# An antibody Fv against the wheat dwarf virus Rep endonuclease domain

The starting design was an antibody Fv seated across a helical surface and an adjoining loop of its target, the endonuclease domain of wheat dwarf virus replication-associated protein A. All structures and binding outcomes here are computational estimates from a structure prediction model, not measured results.

Target: RVYSKYLFLTYPECTLEPQYALDSLRTLLNKYEPLYIAAVRELHEDGSPHLHVLVQNKLRASITNPNALNLRMDTSPFSIFHPNIQAAKDCNQVRDYITKEVDSDVNTAEWGTF

Starting design: VH: QVQLQESGPGLVKPSETLSLTCTVSGFSISSYALHWVRQAPGKGLEWLGVIDGSGRTLYNTPFTSRLTISVDTSKNQFSLKLSSVTAADTAVYYCARRPLYAFAHWGQGTLVTVSS VL: EIVLTQSPDFQSVTPKEKVTITCRASQSVYSFLHWYQQKPDQSPKLLIKHADILESGIPSRFSGSGSGTDFTLTINSLEAEDAATYYCQQDFSLPYTFGQGTKLEIK

Predicted structure:
């Protein structure tokens, strides 16, 4: 259970494009009025990709089941990516963490004002 | 600009196989899932099944024994076959696409009447 | 399979009135619930996605609300052109399902 304006999401083994994931999450979290979203895909040579997302909302999100934030892609409804969801205790640290590891602009997407 | 168009014979005899195509433009058919939905006259919408870009299918439970959905990338077409039809299969058949969430793109639909 | 039950099945309404249609899911679909309008001899048209997001080009008199199992479509001031059948639909879990529909007619 998470009850916070500030969310840190991790989608393990997720190959979604960061912009697609960002757009999906803007929609899924619409009722909490998102103000900022950063989505970062970390790609390792071992083929173990994951997606990290920081969300700052105007209203406090109340998430009791992470399935509320499952992501799917247009190309296959059979591919479902389940998140680990945490309250972001320090958004500056989370943003620094997820963005510092990225070696390419193609693996990042941002929207809004931090 | 995504366009979807259903085509096929408007009349099919009972016990035969209903066969339809959905022709797509404005996207690569190997990259997108396509859904089929039908609507009997005066009745509600009924989801039939889906095929994804890799060729995986799932059919709604009442149709698992009679329905085949397939793709022909060389013709830019998706196909639906429904075997052993009866009058209860008379309906308008739609192909539809779900670009992010919800069915935002629909074909115009094609009426198929099952009658002797 | 997730069953969606709409209420009412049919409603005859006067122009300018507020209209409310409900959709109940047999298990939680969270916010993966969408609303469509269908006029005679036309394909369904997406009105509301994700319970409460108005699709581009749809008049602001339409709104949606709810989450989990109970959802509502509202038309705040009915226009004659809103005479149609309305469907809810979930895409939380395959197989995807539709409600049975609600037909609105003008008195």
């Amino acid at each position: 259970r998470v009850y916070s304006k500030y969310l840190f999401l991790t989608y393990p083994e997720c190959t979604l494009e960061p912009q697609y994931a960002l757009d999906s999450l803007r929609t899924l979290l619409n009722k909490y009025e998102p103000l900022y979203i950063a989505a970062v895909r970390e790609l390792h040579e071992d083929g173990s990709p994951h997606l990290h997302v920081l969300v700052q909302n105007k209203l406090r999100a109340s998430i009791t089941n992470p399935n509320a934030l499952n992501l799917r892609m247009d190309t296959s409804p059979f591919s479902i990516f389940h998140p680990n969801i945490q309250a972001a205790k320090d958004c500056n640290q989370v943003r620094d963490y997820i963005t510092k590891e990225v070696d390419s602009d193609v693996n990042t997407a941002e929207w809004g004002t931090f | 600009q995504v366009q979807l168009q259903e085509s096929g014979p408007g009349l099919v005899k009972p016990s035969e196989t209903l066969s339809l195509t959905c022709t797509v433009s404005g996207f690569s058919i190997s990259s997108y899932a396509l859904h089929w939905v039908r609507q009997a006259p005066g009745k509600g919408l009924e989801w039939l099944g889906v095929i994804d870009g890799s060729g995986r299918t799932l059919y709604n439970t009442p149709f698992t024994s009679r329905l085949t959905i397939s793709v022909d990338t060389s013709k830019n077409q998706f196909s639906l076959k429904l075997s052993s039809v009866t009058a209860a299969d008379t309906a308008v058949y739609y192909c539809a696409r779900r670009p992010l969430y919800a069915f935002a793109h629909w074909g115009q639909g094609t009426l198929v009447t099952v009658s002797s | 399979e997730i069953v969606l039950t709409q209420s009412p099945d049919f409603q005859s309404v006067t122009p300018k009135e507020k209209v409310t249609i409900t959709c109940r899911a047999s298990q939680s679909v969270y916010s993966f619930l969408h609303w469509y309008q269908q006029k005679p001899d036309q394909s369904p048209k997406l009105l509301i996605k994700h319970a409460d997001i108005l699709e581009s080009g749809i008049p602001s008199r339409f709104s949606g609300s709810g989450s989990g199992t109970d959802f509502t479509l509202t038309i705040n001031s009915l226009e004659a052109e809103d005479a149609a059948t309305y469907y809810c639909q979930q895409d939380f879990s395959l197989p995807y399902t539709f409600g049975q529909g609600t037909k609105l007619e003008i008195k």

Residues are numbered sequentially along each chain. The heavy-chain CDR2 gathered around target Ser76, Pro77 and Phe78, while CDR3 reached target Asp74 and the helix bearing Tyr20, Ser24 and Leu28. The light chain met target Thr27, Leu28 and Asn30, and the stretch from Asn65 to Arg72.

## Trial 1

Heavy-chain R56K and P99S replaced an arginine that hydrogen-bonded to target Ser76 and lay against Phe78, and a proline that grazed Tyr20 and Asp74. Per the model, the pair probably enhanced recognition greatly, and it became the baseline.

Lys56 kept only the Phe78 contact, but the backbones of heavy-chain Ala33 and Leu100 gained hydrogen bonds to target Asp74. Removing proline may have let CDR3 settle, although neither change was tested alone.

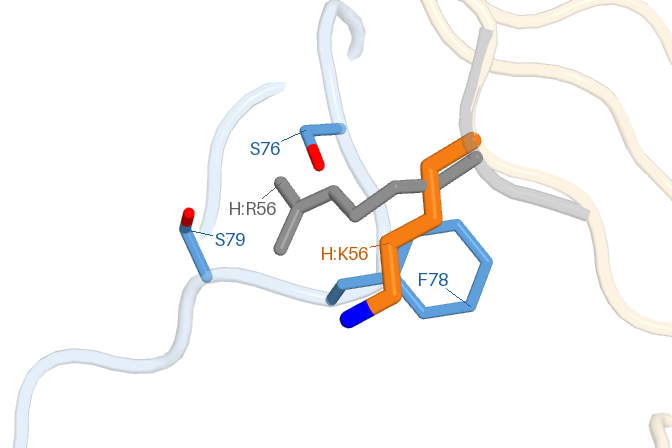
Heavy-chain R56K (old side chain gray, new orange) with target Ser76, Phe78 and Ser79 (blue). Here and below, any dashes link polar atoms that lie close in one sampled model; the text follows the consensus of the predictions, so the two can differ.

## Trial 2

Heavy-chain K56R and Y101R accompanied light-chain S31Q and I53V. On the target, the lysine had touched Phe78, the tyrosine Ser24, Thr27 and Leu28, and the isoleucine Thr27 and Asn30; the serine had no steady partner. Our calculations indicated that the set favored complex formation, and it was carried forward.

Heavy-chain Arg101 left the helix, hydrogen-bonding to the target Asn70 backbone and, through its own backbone, to Asp74. These bonds may have offset repulsion from target Arg72, but their contribution was not isolated.

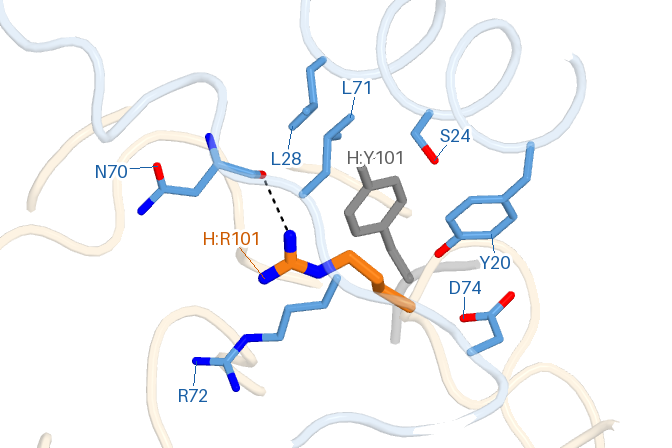
Heavy-chain Y101R with target Ser24, Leu28, Asn70, Arg72 and Asp74.

## Trial 3

Light-chain S93G removed a side chain at the edge of target Arg72. The variant seemed, in the model, to bind about as strongly as the baseline, which was retained. Glycine also just brushed Arg72, suggesting that serine contributed little.

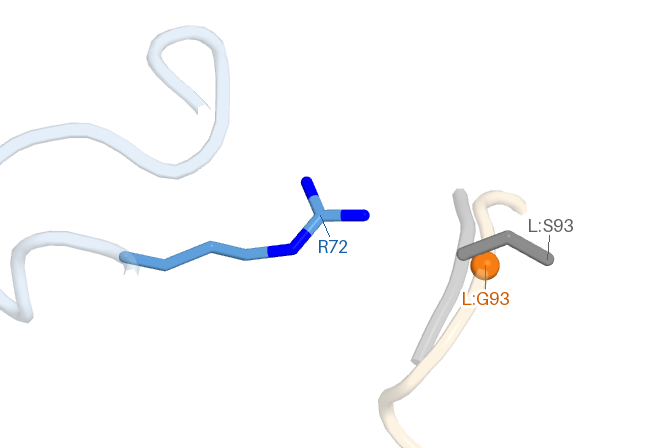
Light-chain S93G with target Arg72.

## Trial 4

Heavy-chain R56K, L58N and R101Y came with light-chain V53I. The first two positions had contacted target Phe78, the third Asn70, Arg72 and Asp74, and the valine Thr27 and Asn30. Incorporating these changes was predicted to reduce affinity sharply, and they were dropped.

Tyr101 returned to the target helix, and light-chain Tyr30 lost target Asn65. Polar asparagine may have suited the Phe78 ring less than leucine did, although the three reversions could also have mattered.

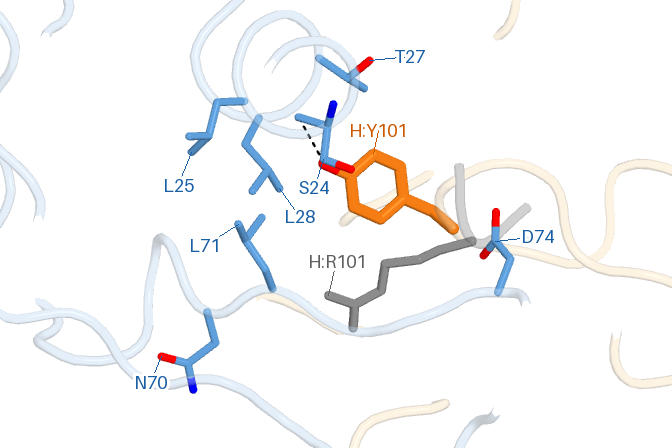
Heavy-chain R101Y with target Ser24, Thr27, Leu28, Asn70 and Asp74.

## Trial 5

Heavy-chain S99Y enlarged a residue that lightly touched target Asp74. Its predicted affinity trailed that of the baseline, so serine stayed. Tyrosine only skimmed target Asp23 and Asp74, while heavy-chain Tyr32 lost Asp74 and heavy-chain Arg98 lost its bond to target Met73. The ring possibly disturbed its neighbors.

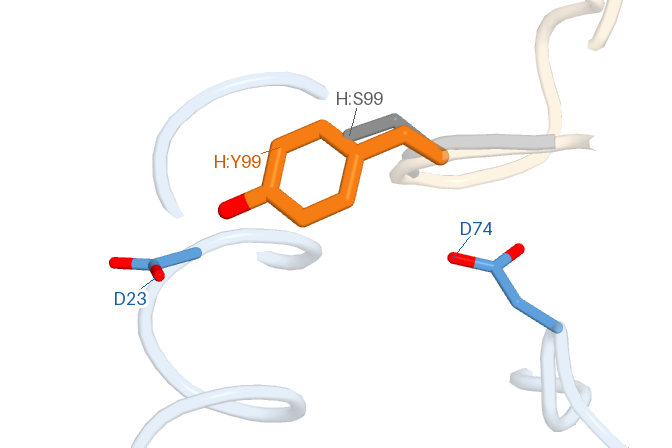
Heavy-chain S99Y with target Asp23 and Asp74.

## Trial 6

This trial combined heavy-chain D52W, R56K, R98P and R101Y. The aspartate had hydrogen-bonded to target Ser76, and the arginines had contacted the target loop between Asn70 and Phe78. Modelled binding fell far below the baseline, and the variant was discarded. It could not be placed reliably on the target, leaving the cause unresolved.

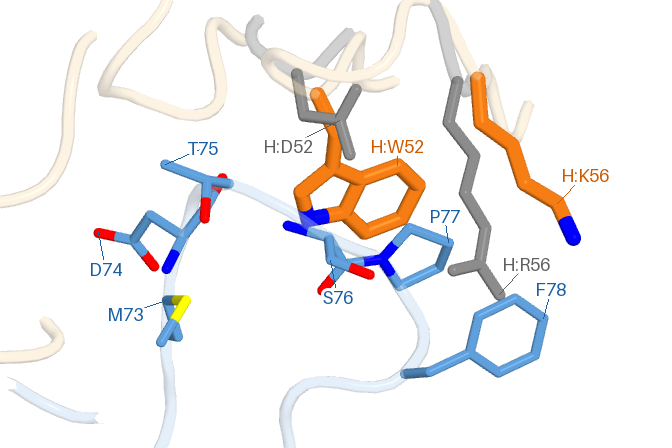
Heavy-chain D52W and R56K with target Met73 through Phe78.

## Trial 7

Light-chain Y30H replaced a tyrosine that hydrogen-bonded to target Asn65 and rested against Asn67 and Ala68. Per the model, it probably impaired recognition severely, and tyrosine stayed. The pose was uncertain, but the shorter histidine may have been unable to span this patch.

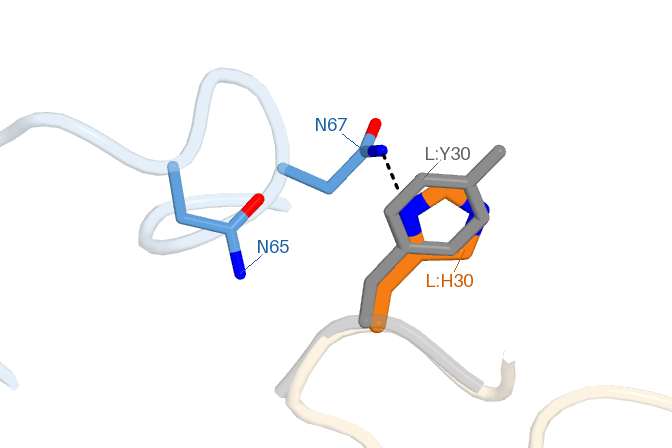
Light-chain Y30H with target Asn65 and Asn67, the old binder overlaid on the new pose.

## Trial 8

Heavy-chain D52Y replaced the aspartate that bonded to target Ser76 and touched Phe78. Our calculations indicated that it strongly disfavored complex formation, and it was rejected. No dependable pose emerged. As with the earlier tryptophan, a large ring may not have fitted where a short hydrogen-bond acceptor had sat.

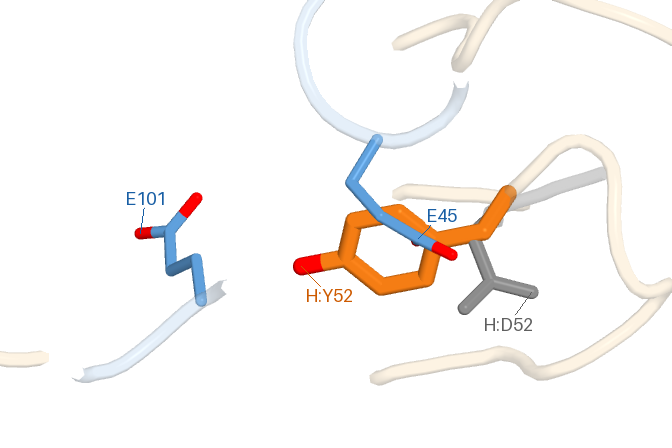
Heavy-chain D52Y with target Glu45 and Glu101, the old binder overlaid on the new pose.

## Trial 9

Heavy-chain R101W was paired with light-chain F92D. The arginine had engaged target Asn70, Arg72 and Asp74, and the phenylalanine Asn67 and Arg72. The modelled variant appeared to bind about as strongly as the baseline, which stood.

Tryptophan hydrogen-bonded to target Tyr20, lay against Ser24 and Leu28, and kept the backbone bond to Asp74. The new aspartate formed a salt bridge with target Arg72. These gains may have balanced the lost Asn70 and Asn67 contacts.

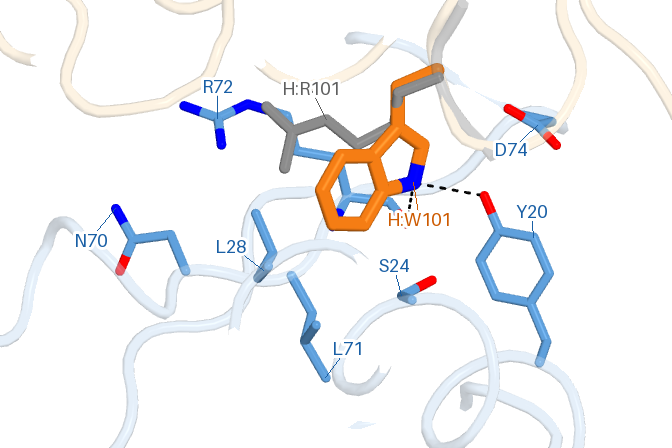
Heavy-chain R101W with target Tyr20, Ser24, Leu28, Arg72 and Asp74.

## Trial 10

Heavy-chain A33Y and R56M joined light-chain Q31K and S93Y. The alanine had made backbone bonds with target Asp74 and Thr75, the arginine had touched Phe78, and both light-chain residues were peripheral. Incorporating the set was expected to reduce affinity greatly, and it was dropped. Tyrosine at heavy-chain 33 may have obstructed the backbone pairing, but no trustworthy pose confirmed this.

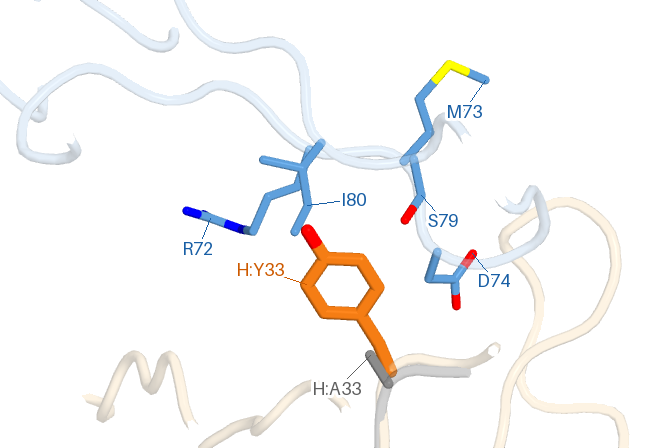
Heavy-chain A33Y with target Arg72, Met73 and Asp74, the old binder overlaid on the new pose.

## Trial 11

Light-chain L94Q altered a leucine in glancing contact with target Arg72, Pro77 and Phe78. Computed affinity lagged far behind the baseline, so leucine stayed. The new pose was unreliable, and such slight contacts hardly explained the loss, though the proline and phenylalanine may prefer a nonpolar neighbor.

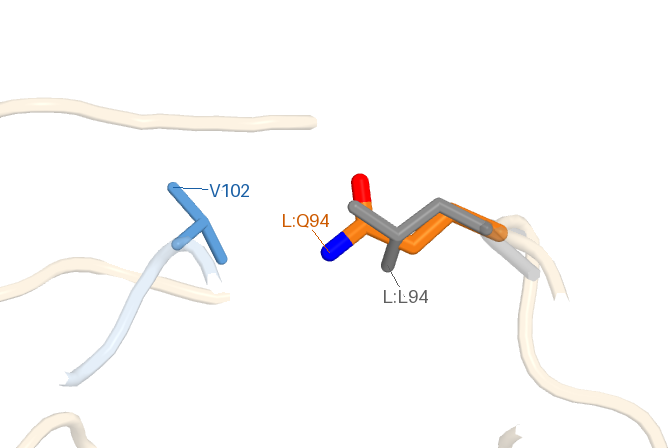
Light-chain L94Q with target Val102, the old binder overlaid on the new pose.

## Trial 12

Heavy-chain R98K came with light-chain D91W. The arginine had formed a salt bridge with target Asp74 and bonded to the Met73 backbone; the aspartate had grazed Arg72. Predicted binding trailed the baseline by a wide margin, and the pair was rejected. No pose was convincing. Since lysine preserved the charge, tryptophan's bulk was a plausible but unproven cause.

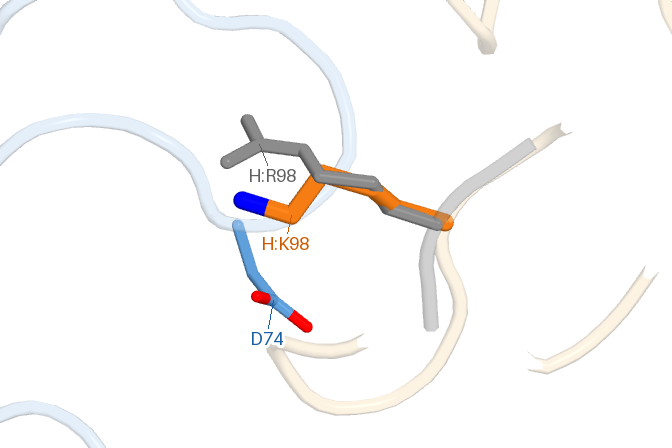
Heavy-chain R98K with target Asp74, the old binder overlaid on the new pose.

## Trial 13

Heavy-chain R98L and L100R accompanied light-chain F32N and F92W. The heavy-chain pair had contacted target Tyr20, Asp23, Met73 and Asp74, and the phenylalanines Leu28, Asn67, Ala68 and Arg72. Per the model, the set probably impaired recognition greatly, and it was discarded. Lost nonpolar packing may have contributed, but the complex was too uncertain to tell.

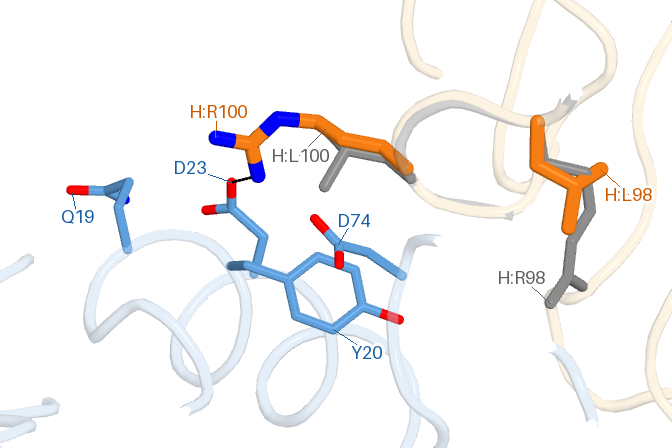
Heavy-chain L100R and R98L with target Tyr20, Asp23 and Asp74, the old binder overlaid on the new pose.

## Trial 14

Heavy-chain R98T replaced the arginine that engaged target Met73 and Asp74. Our calculations indicated that it strongly favored complex formation, and it became the baseline.

Threonine hydrogen-bonded to Asp74 in place of the salt bridge. Heavy-chain Val50 regained target Phe78, light-chain Phe32 reached target Asn70, and light-chain Asp91 recovered a backbone bond to target Arg72. A compact polar residue may have satisfied Asp74 while letting both chains sit closer.

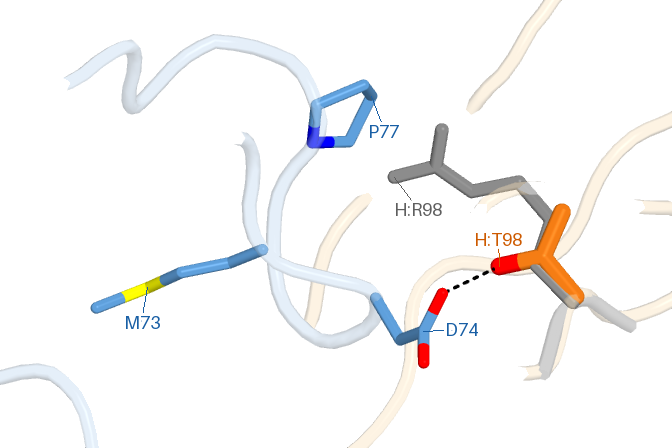
Heavy-chain R98T with target Met73, Asp74 and Pro77.

## Trial 15

Heavy-chain S31K and R101Y replaced a serine skimming target Thr75 and the arginine contacting Asn70, Arg72 and Asp74. The variant seemed, by prediction, to bind about as strongly as the baseline, which was kept.

Lysine remained peripheral. Tyrosine hydrogen-bonded to target Ser24 and the Arg72 backbone and, unlike in trial 4, kept the backbone bond to Asp74, perhaps explaining its tolerance here.

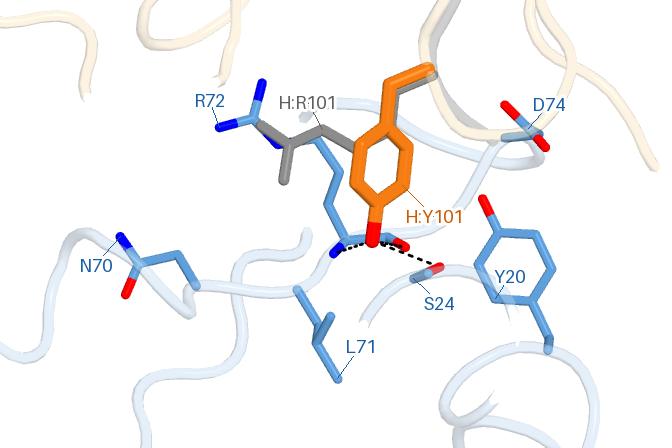
Heavy-chain R101Y with target Tyr20, Ser24, Arg72 and Asp74.

## The final design and what the target favors

The best design came from trial 14 and was predicted to bind far better than the start. It carried heavy-chain R98T, P99S and Y101R with light-chain S31Q and I53V.

Final design: VH: QVQLQESGPGLVKPSETLSLTCTVSGFSISSYALHWVRQAPGKGLEWLGVIDGSGRTLYNTPFTSRLTISVDTSKNQFSLKLSSVTAADTAVYYCARTSLRAFAHWGQGTLVTVSS VL: EIVLTQSPDFQSVTPKEKVTITCRASQSVYQFLHWYQQKPDQSPKLLIKHADVLESGIPSRFSGSGSGTDFTLTINSLEAEDAATYYCQQDFSLPYTFGQGTKLEIK

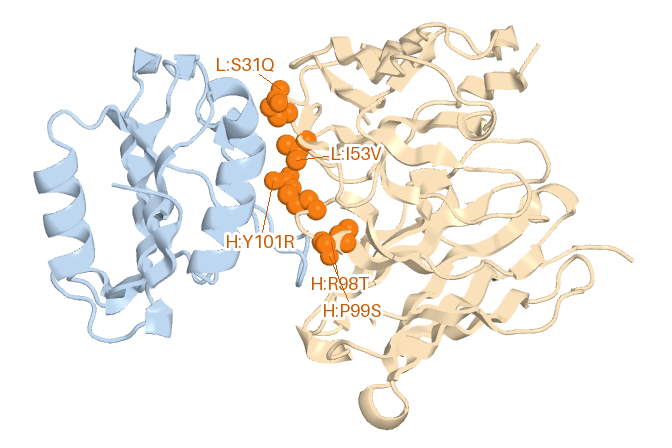
The final complex, with the target pale blue, the binder pale orange and side chains differing from the start as orange spheres.

The predictions favored a close fit to the target loop from Asn70 to Phe78. Around target Asp74, they preferred small polar residues at heavy-chain 98 and 99, with backbone bonds from heavy-chain 33, 100 and 101. Position 101 accepted arginine or, alongside other changes, an aromatic residue that kept this bond. Target Ser76 was paired with heavy-chain Asp52, and target Pro77 and Phe78 with nonpolar heavy-chain Val50 and Leu58 and light-chain Leu94. Aromatic light-chain Tyr30 and Phe32 covered the patch around target Ala68.

The predictions argued against large rings at heavy-chain 52 or 99, histidine at light-chain 30 and glutamine at light-chain 94. Bulk at heavy-chain 33 or light-chain 91 was also suspect, though tested only in combination.